Edits to a nanobody against a DUF952 domain-containing protein from Algimonas

Target sequence (possibly one domain of the protein): MSEITPTATTVYKILTPDEWDKVCGEGETRGSPLDRADGFIHFSTPAQLSDTLSKHFTGAGPLVLAEIPLSQLSEQDVRWEAARQGDLFPHLYGILRRDSISQHWPLHADDRGVYVLPETMSQT

Starting nanobody, numbered sequentially along the chain: QVQLVESGGGLVRTGGSLRLSCAASGSISSGFRAKWYRQAPGLQREWIATIYYEGLVKYASSVEGRFTGSRENEETVYLYLNNLEPEDTAVYYCEVTDLLTAEKYWGQGTQVTVSS

Folding the sequences together gives this model.
Amino acid sequence: MSEITPTATTVYKILTPDEWDKVCGEGETRGSPLDRADGFIHFSTPAQLSDTLSKHFTGAGPLVLAEIPLSQLSEQDVRWEAARQGDLFPHLYGILRRDSISQHWPLHADDRGVYVLPETMSQT
Amino acid sequence: QVQLVESGGGLVRTGGSLRLSCAASGSISSGFRAKWYRQAPGLQREWIATIYYEGLVKYASSVEGRFTGSRENEETVYLYLNNLEPEDTAVYYCEVTDLLTAEKYWGQGTQVTVSS
């Protein structure tokens, strides 16, 4: 089974607009309310985004996608943890700084309820 | 309004197995994190497993290797109980936390009784 971590250089955070506003106003975040309850910030790789949005964010309304180069994060704080199918998901056990976010975009669902990913993502 | 229903409990002999399920009956339009707990009479509630929304599962050391949590779909999680012992006798509860709001929901519990 191939690991996604060896090829990924960029991870993504899906935020609500209110969560994004707080990151900007405070300069950092410990994550969404669920992230805080889980004890780590949930990220997605580029390859995982569409599936994550369709399975877990249906009906969530407007969102913000934040791009984080892995070089902006401490290797000690990032863990790649396996789901039941063996896929590894990146988790940050720590604080995400606004300065670590290289790009961000609004995400809106189309008429079918599907979020359209921005074409300017780093894709790696 | 979300309501959770646990099922699959019952009486089983030592060494037996059961499959518990936890299903949401209301609308959870976003993903969720699930936890399994158990409570024996006179004891504090004990955390057993966490099933994160991506499908990662973490276990308490007391059950690791014997219990397996899994997620079938956006509405149902399972807990497979294998190699059961009398000490596993308890009411088993699931807790669901909404991905977006972090609101928590509990079910009524399902009784597991392990006879020697």

The site on the target includes helical residues (Pro33, Leu34, Asp38, His56, Phe57), strand residues (Glu81 to Ala83, Phe89, His91) and loop residues (Phe40, His42, Ala60, Tyr93). The starting nanobody meets it with all three CDR loops, CDR2 supplying much of the polar contact and CDR3 mainly nonpolar packing. Every structure and binding outcome here is a prediction from modelled complexes, not a measurement. Each design is made from, and compared with, the incumbent, meaning the best design so far.

1. Arg33 to Tyr, in CDR1. Taken alone, this variant may well bind far less tightly than the incumbent, by prediction. Arg33 lies against target Leu34 and forms a salt bridge with target Asp38, whereas the variant has no reliable modelled position on the target. Tyrosine cannot supply the positive charge, which suggests that the ion pair matters.

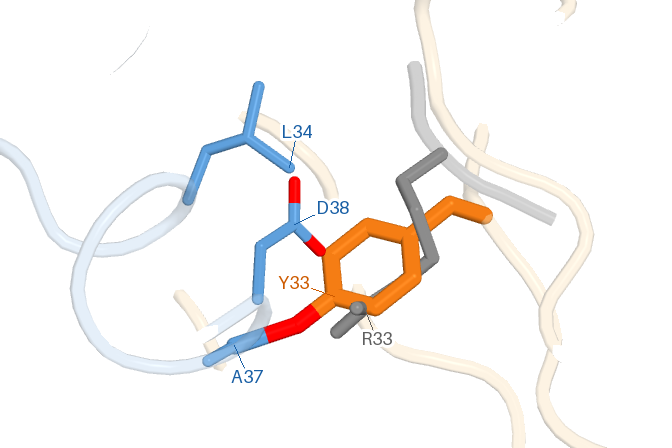
Arg33 to Tyr beside target Leu34, Ala37 and Asp38, with the old side chain gray, the new one orange and target residues blue. Dashes in these pictures mark polar contacts in a single prediction; some don't hold up in repeat predictions, and the text doesn't count them.

2. Glu54 to Ser and Lys58 to Arg, both in CDR2. For this pair, the model expects binding to fall sharply. Glu54 hydrogen-bonds to target His42 and His91 and touches target Phe89. Lys58 forms a salt bridge with target Glu81 and a hydrogen bond with target Tyr93. The variant cannot be placed with confidence. Arginine keeps the charge while serine is short and neutral, so position 54 is the likelier cause, though this design does not separate them.

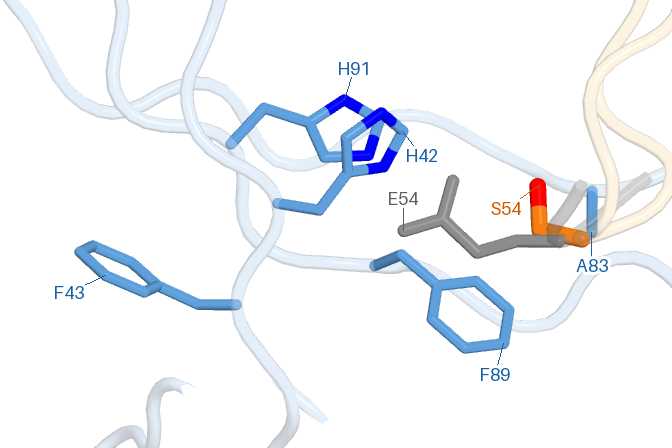
Glu54 to Ser, overlaid on the incumbent's pose, with target His42, Phe89 and His91.

3. Ser29 to Gly and Gly31 to Pro, in CDR1. The predicted effect on binding is strongly detrimental. Ser29 only grazes target Thr58, but Gly31 makes a backbone-to-backbone hydrogen bond with target His56. No dependable complex emerges. Glycine loosens a backbone and proline constrains it, so either edit could reshape the loop.

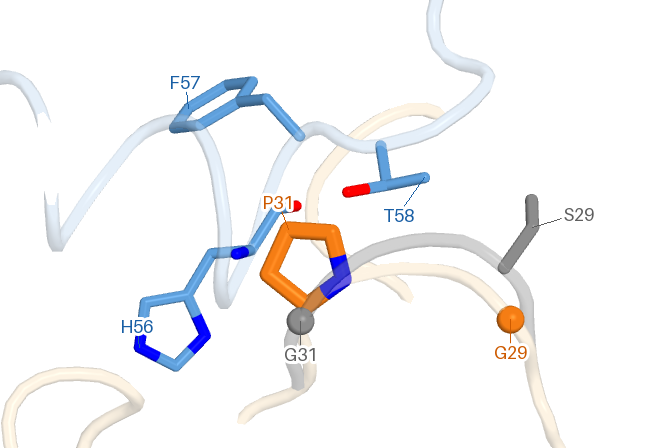
Ser29 to Gly and Gly31 to Pro near target His56, Phe57 and Thr58.

4. Leu99 to Glu and Leu100 to Tyr, in CDR3. In the model, these edits likely disfavor complex formation by a wide margin. Leu99 rests on target Leu34, His56 and Phe57, and Leu100 on target Phe57 and Ala60. The variant's placement is uncertain. Burying a carboxylate on this largely nonpolar patch would be costly, although the tyrosine may also contribute.

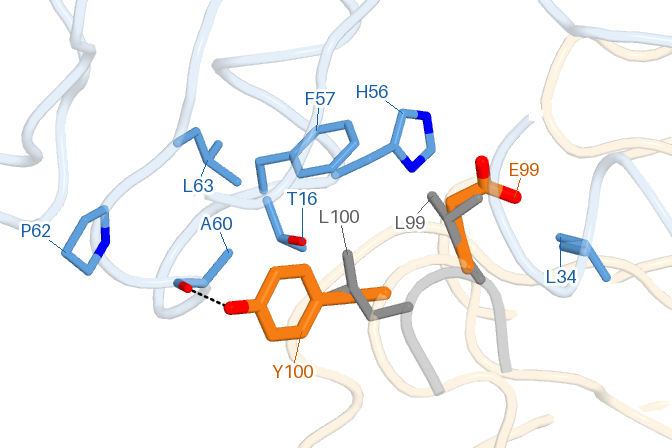
Leu99 to Glu and Leu100 to Tyr with target Leu34, His56, Phe57 and Ala60.

5. Leu56 to Ile, in CDR2. Taken alone, the isoleucine variant may well have lower predicted affinity than the incumbent. Leucine contacts target Glu81 and Ala82. Isoleucine keeps both and adds target Ala83 and Phe89, while binder Ser30 gains a hydrogen bond to the backbone of target Thr58. These additions do not explain the decline, and they show that wider contact need not improve a design.

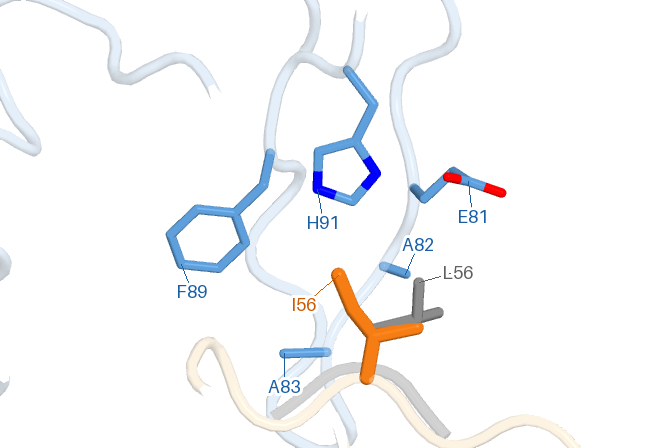
Leu56 to Ile against target Glu81, Ala82, Ala83 and Phe89.

6. Leu56 to Val in CDR2 and Leu99 to Phe in CDR3. For this combination, the model expects binding to rise, and the design becomes the incumbent. Val56 touches target Glu81 and Ala83, where leucine touches Glu81 and Ala82. Phe99 keeps target Leu34, His56 and Phe57 as partners, and its ring may suit their nonpolar and aromatic surfaces better. Neither edit can be credited separately. Target His56 loses backbone hydrogen bonds with binder Gly31 and Tyr53 but gains one, with packing, from binder Ser30. Binder Leu100 leaves target Ala60, and binder Lys58 approaches the like-charged target Arg79.

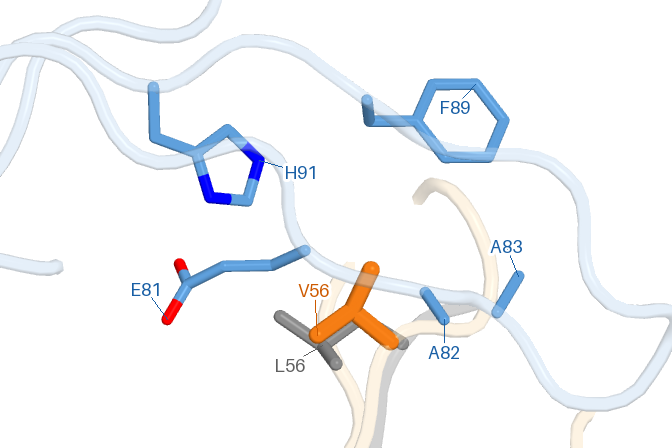
Leu56 to Val against target Glu81, Ala82, Ala83 and Phe89.

7. Gly31 to Leu in CDR1 and Tyr53 to Leu in CDR2. The computed effect on binding is highly unfavorable. Gly31 now only brushes target His56, while Tyr53 lies against target Leu34, His42 and His56. The model finds no convincing arrangement for the variant. Losing a broad ring beside the histidines could be responsible, as could adding bulk where glycine has none.

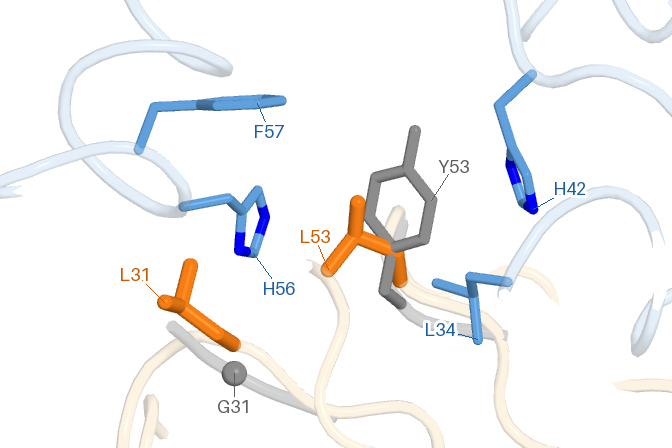
Gly31 to Leu and Tyr53 to Leu with target Leu34, His42 and His56.

8. Arg33 to Lys in CDR1 and Glu54 to Tyr in CDR2. Together these edits are predicted to disfavor complex formation strongly. In the incumbent, Arg33 pairs with target Asp38, and Glu54 hydrogen-bonds to target His42 and His91. The variant has no trustworthy pose. Lysine keeps the charge but lacks arginine's flat, branched bonding group, and tyrosine puts a large ring in place of a carboxylate. Either could disturb these polar contacts.

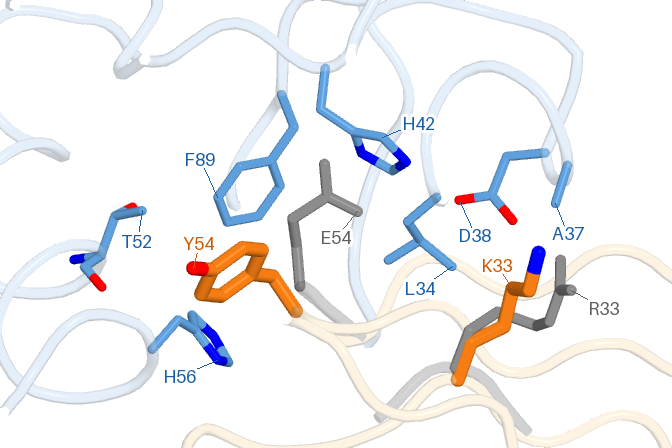
Arg33 to Lys and Glu54 to Tyr, overlaid on the incumbent's pose, with target Asp38, His42 and Phe89.

9. Tyr53 to His and Lys58 to Phe, in CDR2. This variant may well bind much less tightly than the incumbent, according to the model. His53 retains tyrosine's contacts with target His42 and His56 but no longer reaches target Leu34. Phe58 rests against target Glu81 without lysine's salt bridge or its hydrogen bond to target Tyr93. Removing the charge near target Arg79 apparently does not compensate. The lost polar bonds are a plausible cause, but the smaller ring at 53 may share it.

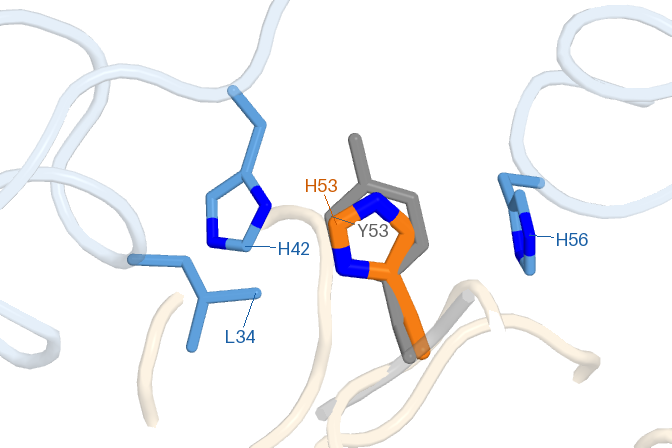
Tyr53 to His with target Leu34, His42 and His56.

10. Glu54 to Asn, in CDR2. For this edit, the model expects binding to fall. Asn54 keeps the hydrogen bond to target His91 and the contact with target Phe89, but loses the bond to target His42. Binder Tyr52 also parts from that histidine. The shorter, neutral amide seems unable to bridge the histidines as glutamate does, a reading consistent with the serine and tyrosine designs.

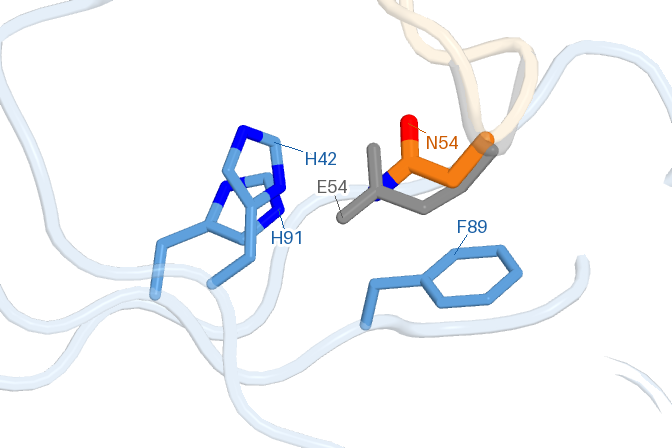
Glu54 to Asn with target His42, Phe89 and His91.

11. Lys58 to Tyr in CDR2 and Phe99 to Leu in CDR3. The modelled effect on binding is severely detrimental, and the variant's position is unresolved. The edits remove the charge that pairs with target Glu81 and the ring that covers target Leu34, His56 and Phe57. Leucine at 99 is compatible with a modelled complex in the starting design, so suspicion falls more on position 58, without proof.

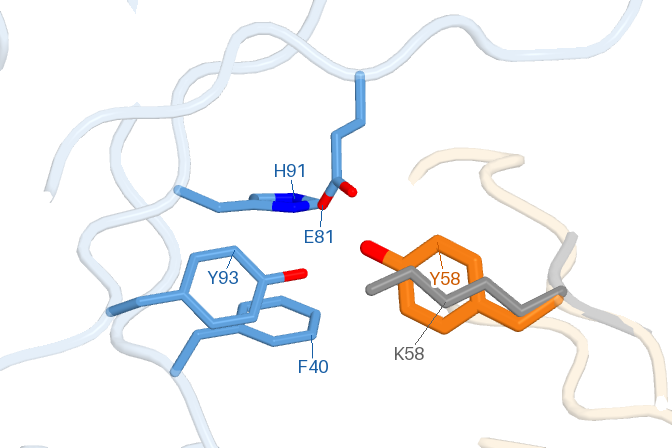
Lys58 to Tyr, overlaid on the incumbent's pose, with target Phe40, Glu81 and Tyr93.

12. Leu100 to Phe, in CDR3. This edit likely favors complex formation in the model, and it is carried forward in the new incumbent. Leucine touches only target Phe57, whereas phenylalanine reaches target His56 as well. Binder Arg33 loses its packing against target Asp38, though not the salt bridge. A second ring beside binder Phe99 probably covers this aromatic patch more fully.

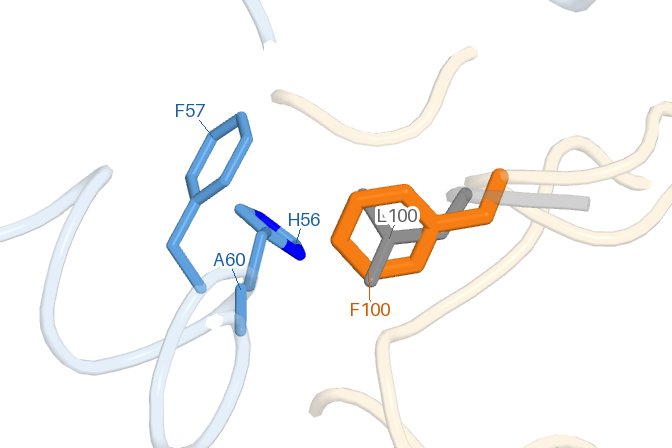
Leu100 to Phe with target His56, Phe57 and Ala60.

13. Val56 to Phe in CDR2 and Phe99 to Leu in CDR3. The variant may well bind far more weakly than the incumbent, by computation. Val56 sits against target Glu81 and Ala82 in this incumbent, and Phe99 against target Leu34, His56 and Phe57. No credible complex is obtained after the edits. A ring at 56 may crowd the target strand, while leucine at 99 offers less surface, and their shares cannot be separated.

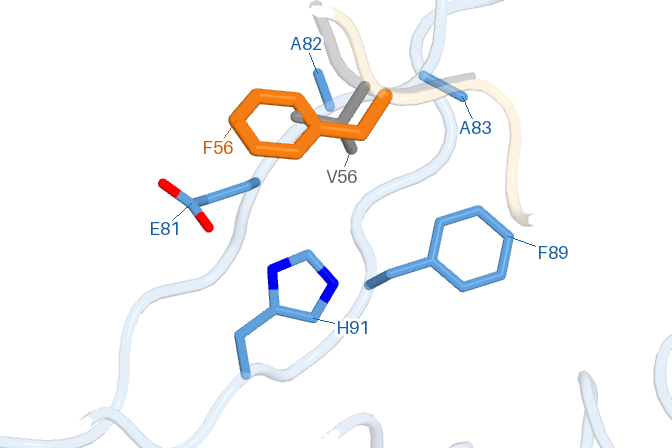
Val56 to Phe against target Glu81, Ala82, Ala83 and Phe89.

14. Ser30 to Gly, in CDR1. For this edit, the model expects binding to hold at about the same level, and the incumbent stays. Glycine preserves the backbone hydrogen bond to target His56 but gives up serine's packing there. Binder Phe100 also loses touch with that histidine. The serine side chain therefore appears to contribute little.

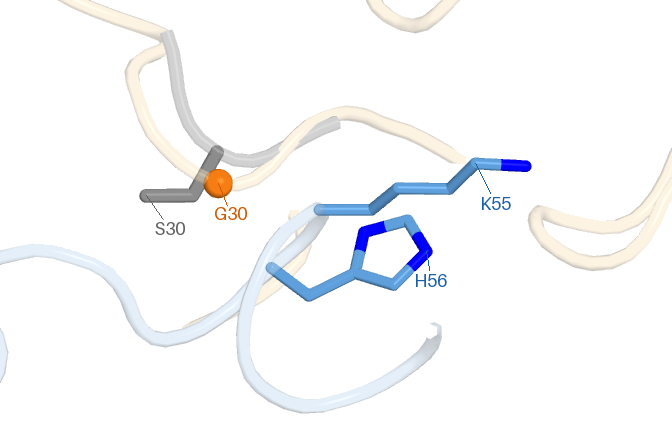
Ser30 to Gly near target Lys55 and His56.

15. Ser30 to Glu in CDR1 and Phe99 to Ala in CDR3. The predicted effect on binding is a large loss. Glu30 lacks serine's backbone hydrogen bond and only skims target Ser54, Lys55, His56 and Thr58. Ala99 scarcely reaches target Leu34 and leaves target His56 and Phe57, while binder Phe100 also loses target His56. Since the side chain at 30 seems dispensable, the missing ring is the likelier cause, though glutamate may add a penalty.

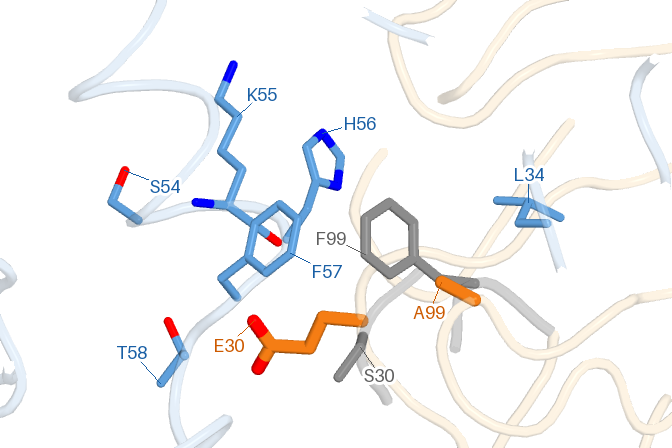
Ser30 to Glu and Phe99 to Ala with target Leu34, Lys55, His56 and Phe57.

16. Val56 to Leu in CDR2 and Thr97 to Val in CDR3. The computation indicates that this pair likely disfavors complex formation, and heavily. Leu56 touches target Glu81 and Ala82, just as valine does. Val97 makes only glancing contact with target Leu34, on which threonine rests, and binder Tyr52 loses target His42. These modest changes do not account for the size of the decline.

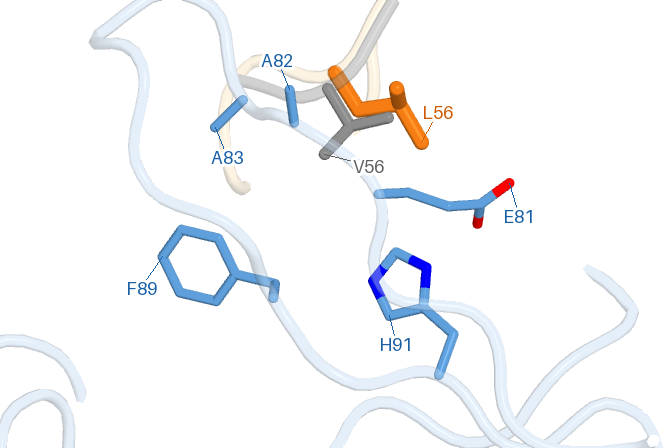
Val56 to Leu against target Glu81, Ala82, Ala83 and Phe89.

17. Ser30 to Pro in CDR1 and Thr97 to Ala in CDR3. This variant may well bind more tightly than the incumbent, by prediction, and takes its place. Pro30 gives up serine's backbone hydrogen bond and only grazes target Lys55 and His56. Ala97 largely withdraws from target Leu34, which binder Arg33 and Ala102 now touch and binder Tyr53 leaves. Packing also lapses between binder Glu54 and target His91, and between binder Phe100 and target His56. The contacts offer no clear explanation. Proline may stiffen CDR1, or alanine may let its neighbors settle around the target leucine, but neither is tested alone.

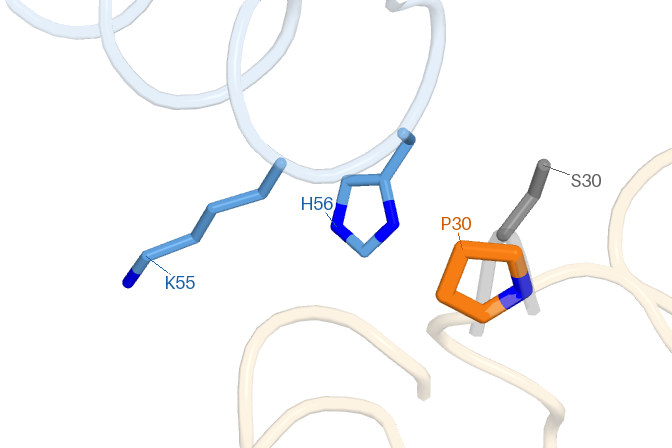
Ser30 to Pro near target Lys55 and His56.

18. Lys58 to Arg, in CDR2. For this edit, the model expects little change in binding, so the incumbent keeps lysine. Arginine reproduces both the salt bridge with target Glu81 and the hydrogen bond to target Tyr93. Either long, positive side chain seems to serve. This supports Glu54 to Ser as the damaging edit in design 2, although the surrounding sequence differs.

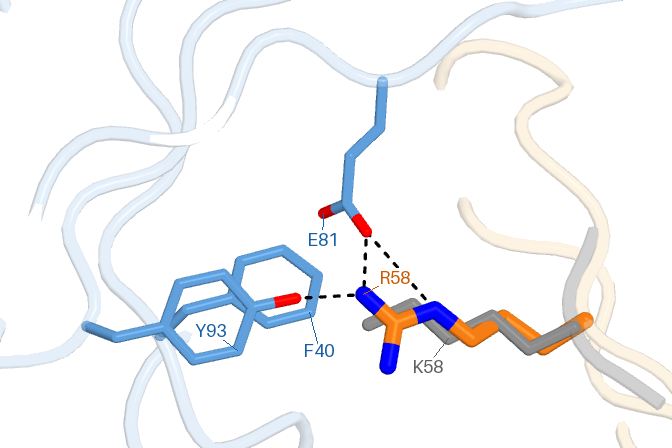
Lys58 to Arg with target Phe40, Glu81 and Tyr93.

19. Pro30 to Tyr and Gly31 to Pro, in CDR1. The computed effect on binding is detrimental, and neither edit is kept. Tyr30, like proline, makes only light contact with target Lys55 and His56. Pro31 sits more closely on that histidine than glycine does, but framework Glu74 of the binder loses contact with target Lys55. Moving the proline along by one residue may bend the loop less suitably.

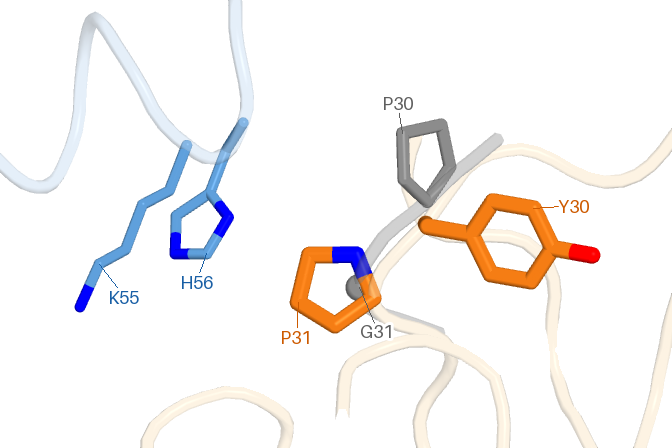
Pro30 to Tyr and Gly31 to Pro near target Lys55 and His56.

The best design overall is design 17, which carries Ser30 to Pro, Leu56 to Val, Thr97 to Ala, Leu99 to Phe and Leu100 to Phe. It is predicted to bind far better than the starting nanobody, and its interface is modelled with confidence.

Final sequence: QVQLVESGGGLVRTGGSLRLSCAASGSISPGFRAKWYRQAPGLQREWIATIYYEGVVKYASSVEGRFTGSRENEETVYLYLNNLEPEDTAVYYCEVADFFTAEKYWGQGTQVTVSS

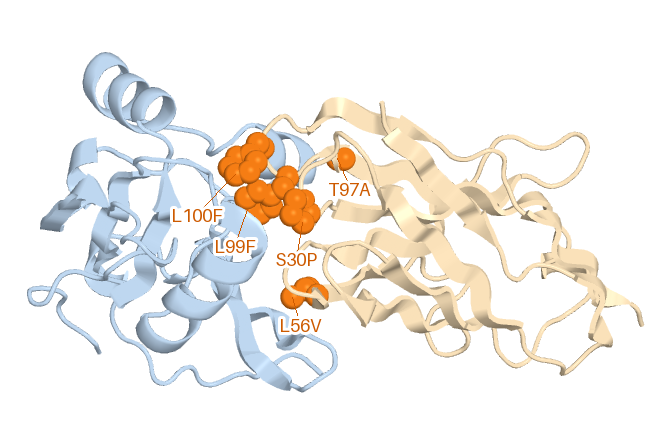
The whole final complex, with the target pale blue, the binder pale orange and side chains that differ from the start as orange spheres.

The predictions favor a binder that keeps its charged anchors. These are Arg33 against target Asp38, Glu54 bridging target His42 and His91, and lysine or arginine at 58 reaching target Glu81 and Tyr93. Around them, binder Tyr52 covers target Asp38, Phe40 and His42, and binder Tyr53 lies against target His42 and His56. The framework adds contacts at the rim, with Ser70 hydrogen-bonding to target Arg84 and Glu74 touching target Lys55.

On the patch formed by target His56 and Phe57, the predictions favor phenylalanines at binder positions 99 and 100, the latter supported by a single edit. Compact side chains appear to suit other positions: Val56 against target Glu81, Ala83, Phe89 and His91, Ala97 near target Leu34, and Ala102 against target Pro33 and Leu34. Pro30 followed by Gly31 suits CDR1, although Pro30, Val56 and Ala97 each enter alongside another edit.

The predictions argue against tyrosine at binder position 33, asparagine at 54 and isoleucine at 56. Evidence from paired edits also discourages any other replacement tried for Glu54 or Gly31, a ring at 56 or 58, a smaller side chain at 53, and a small or charged one at 99.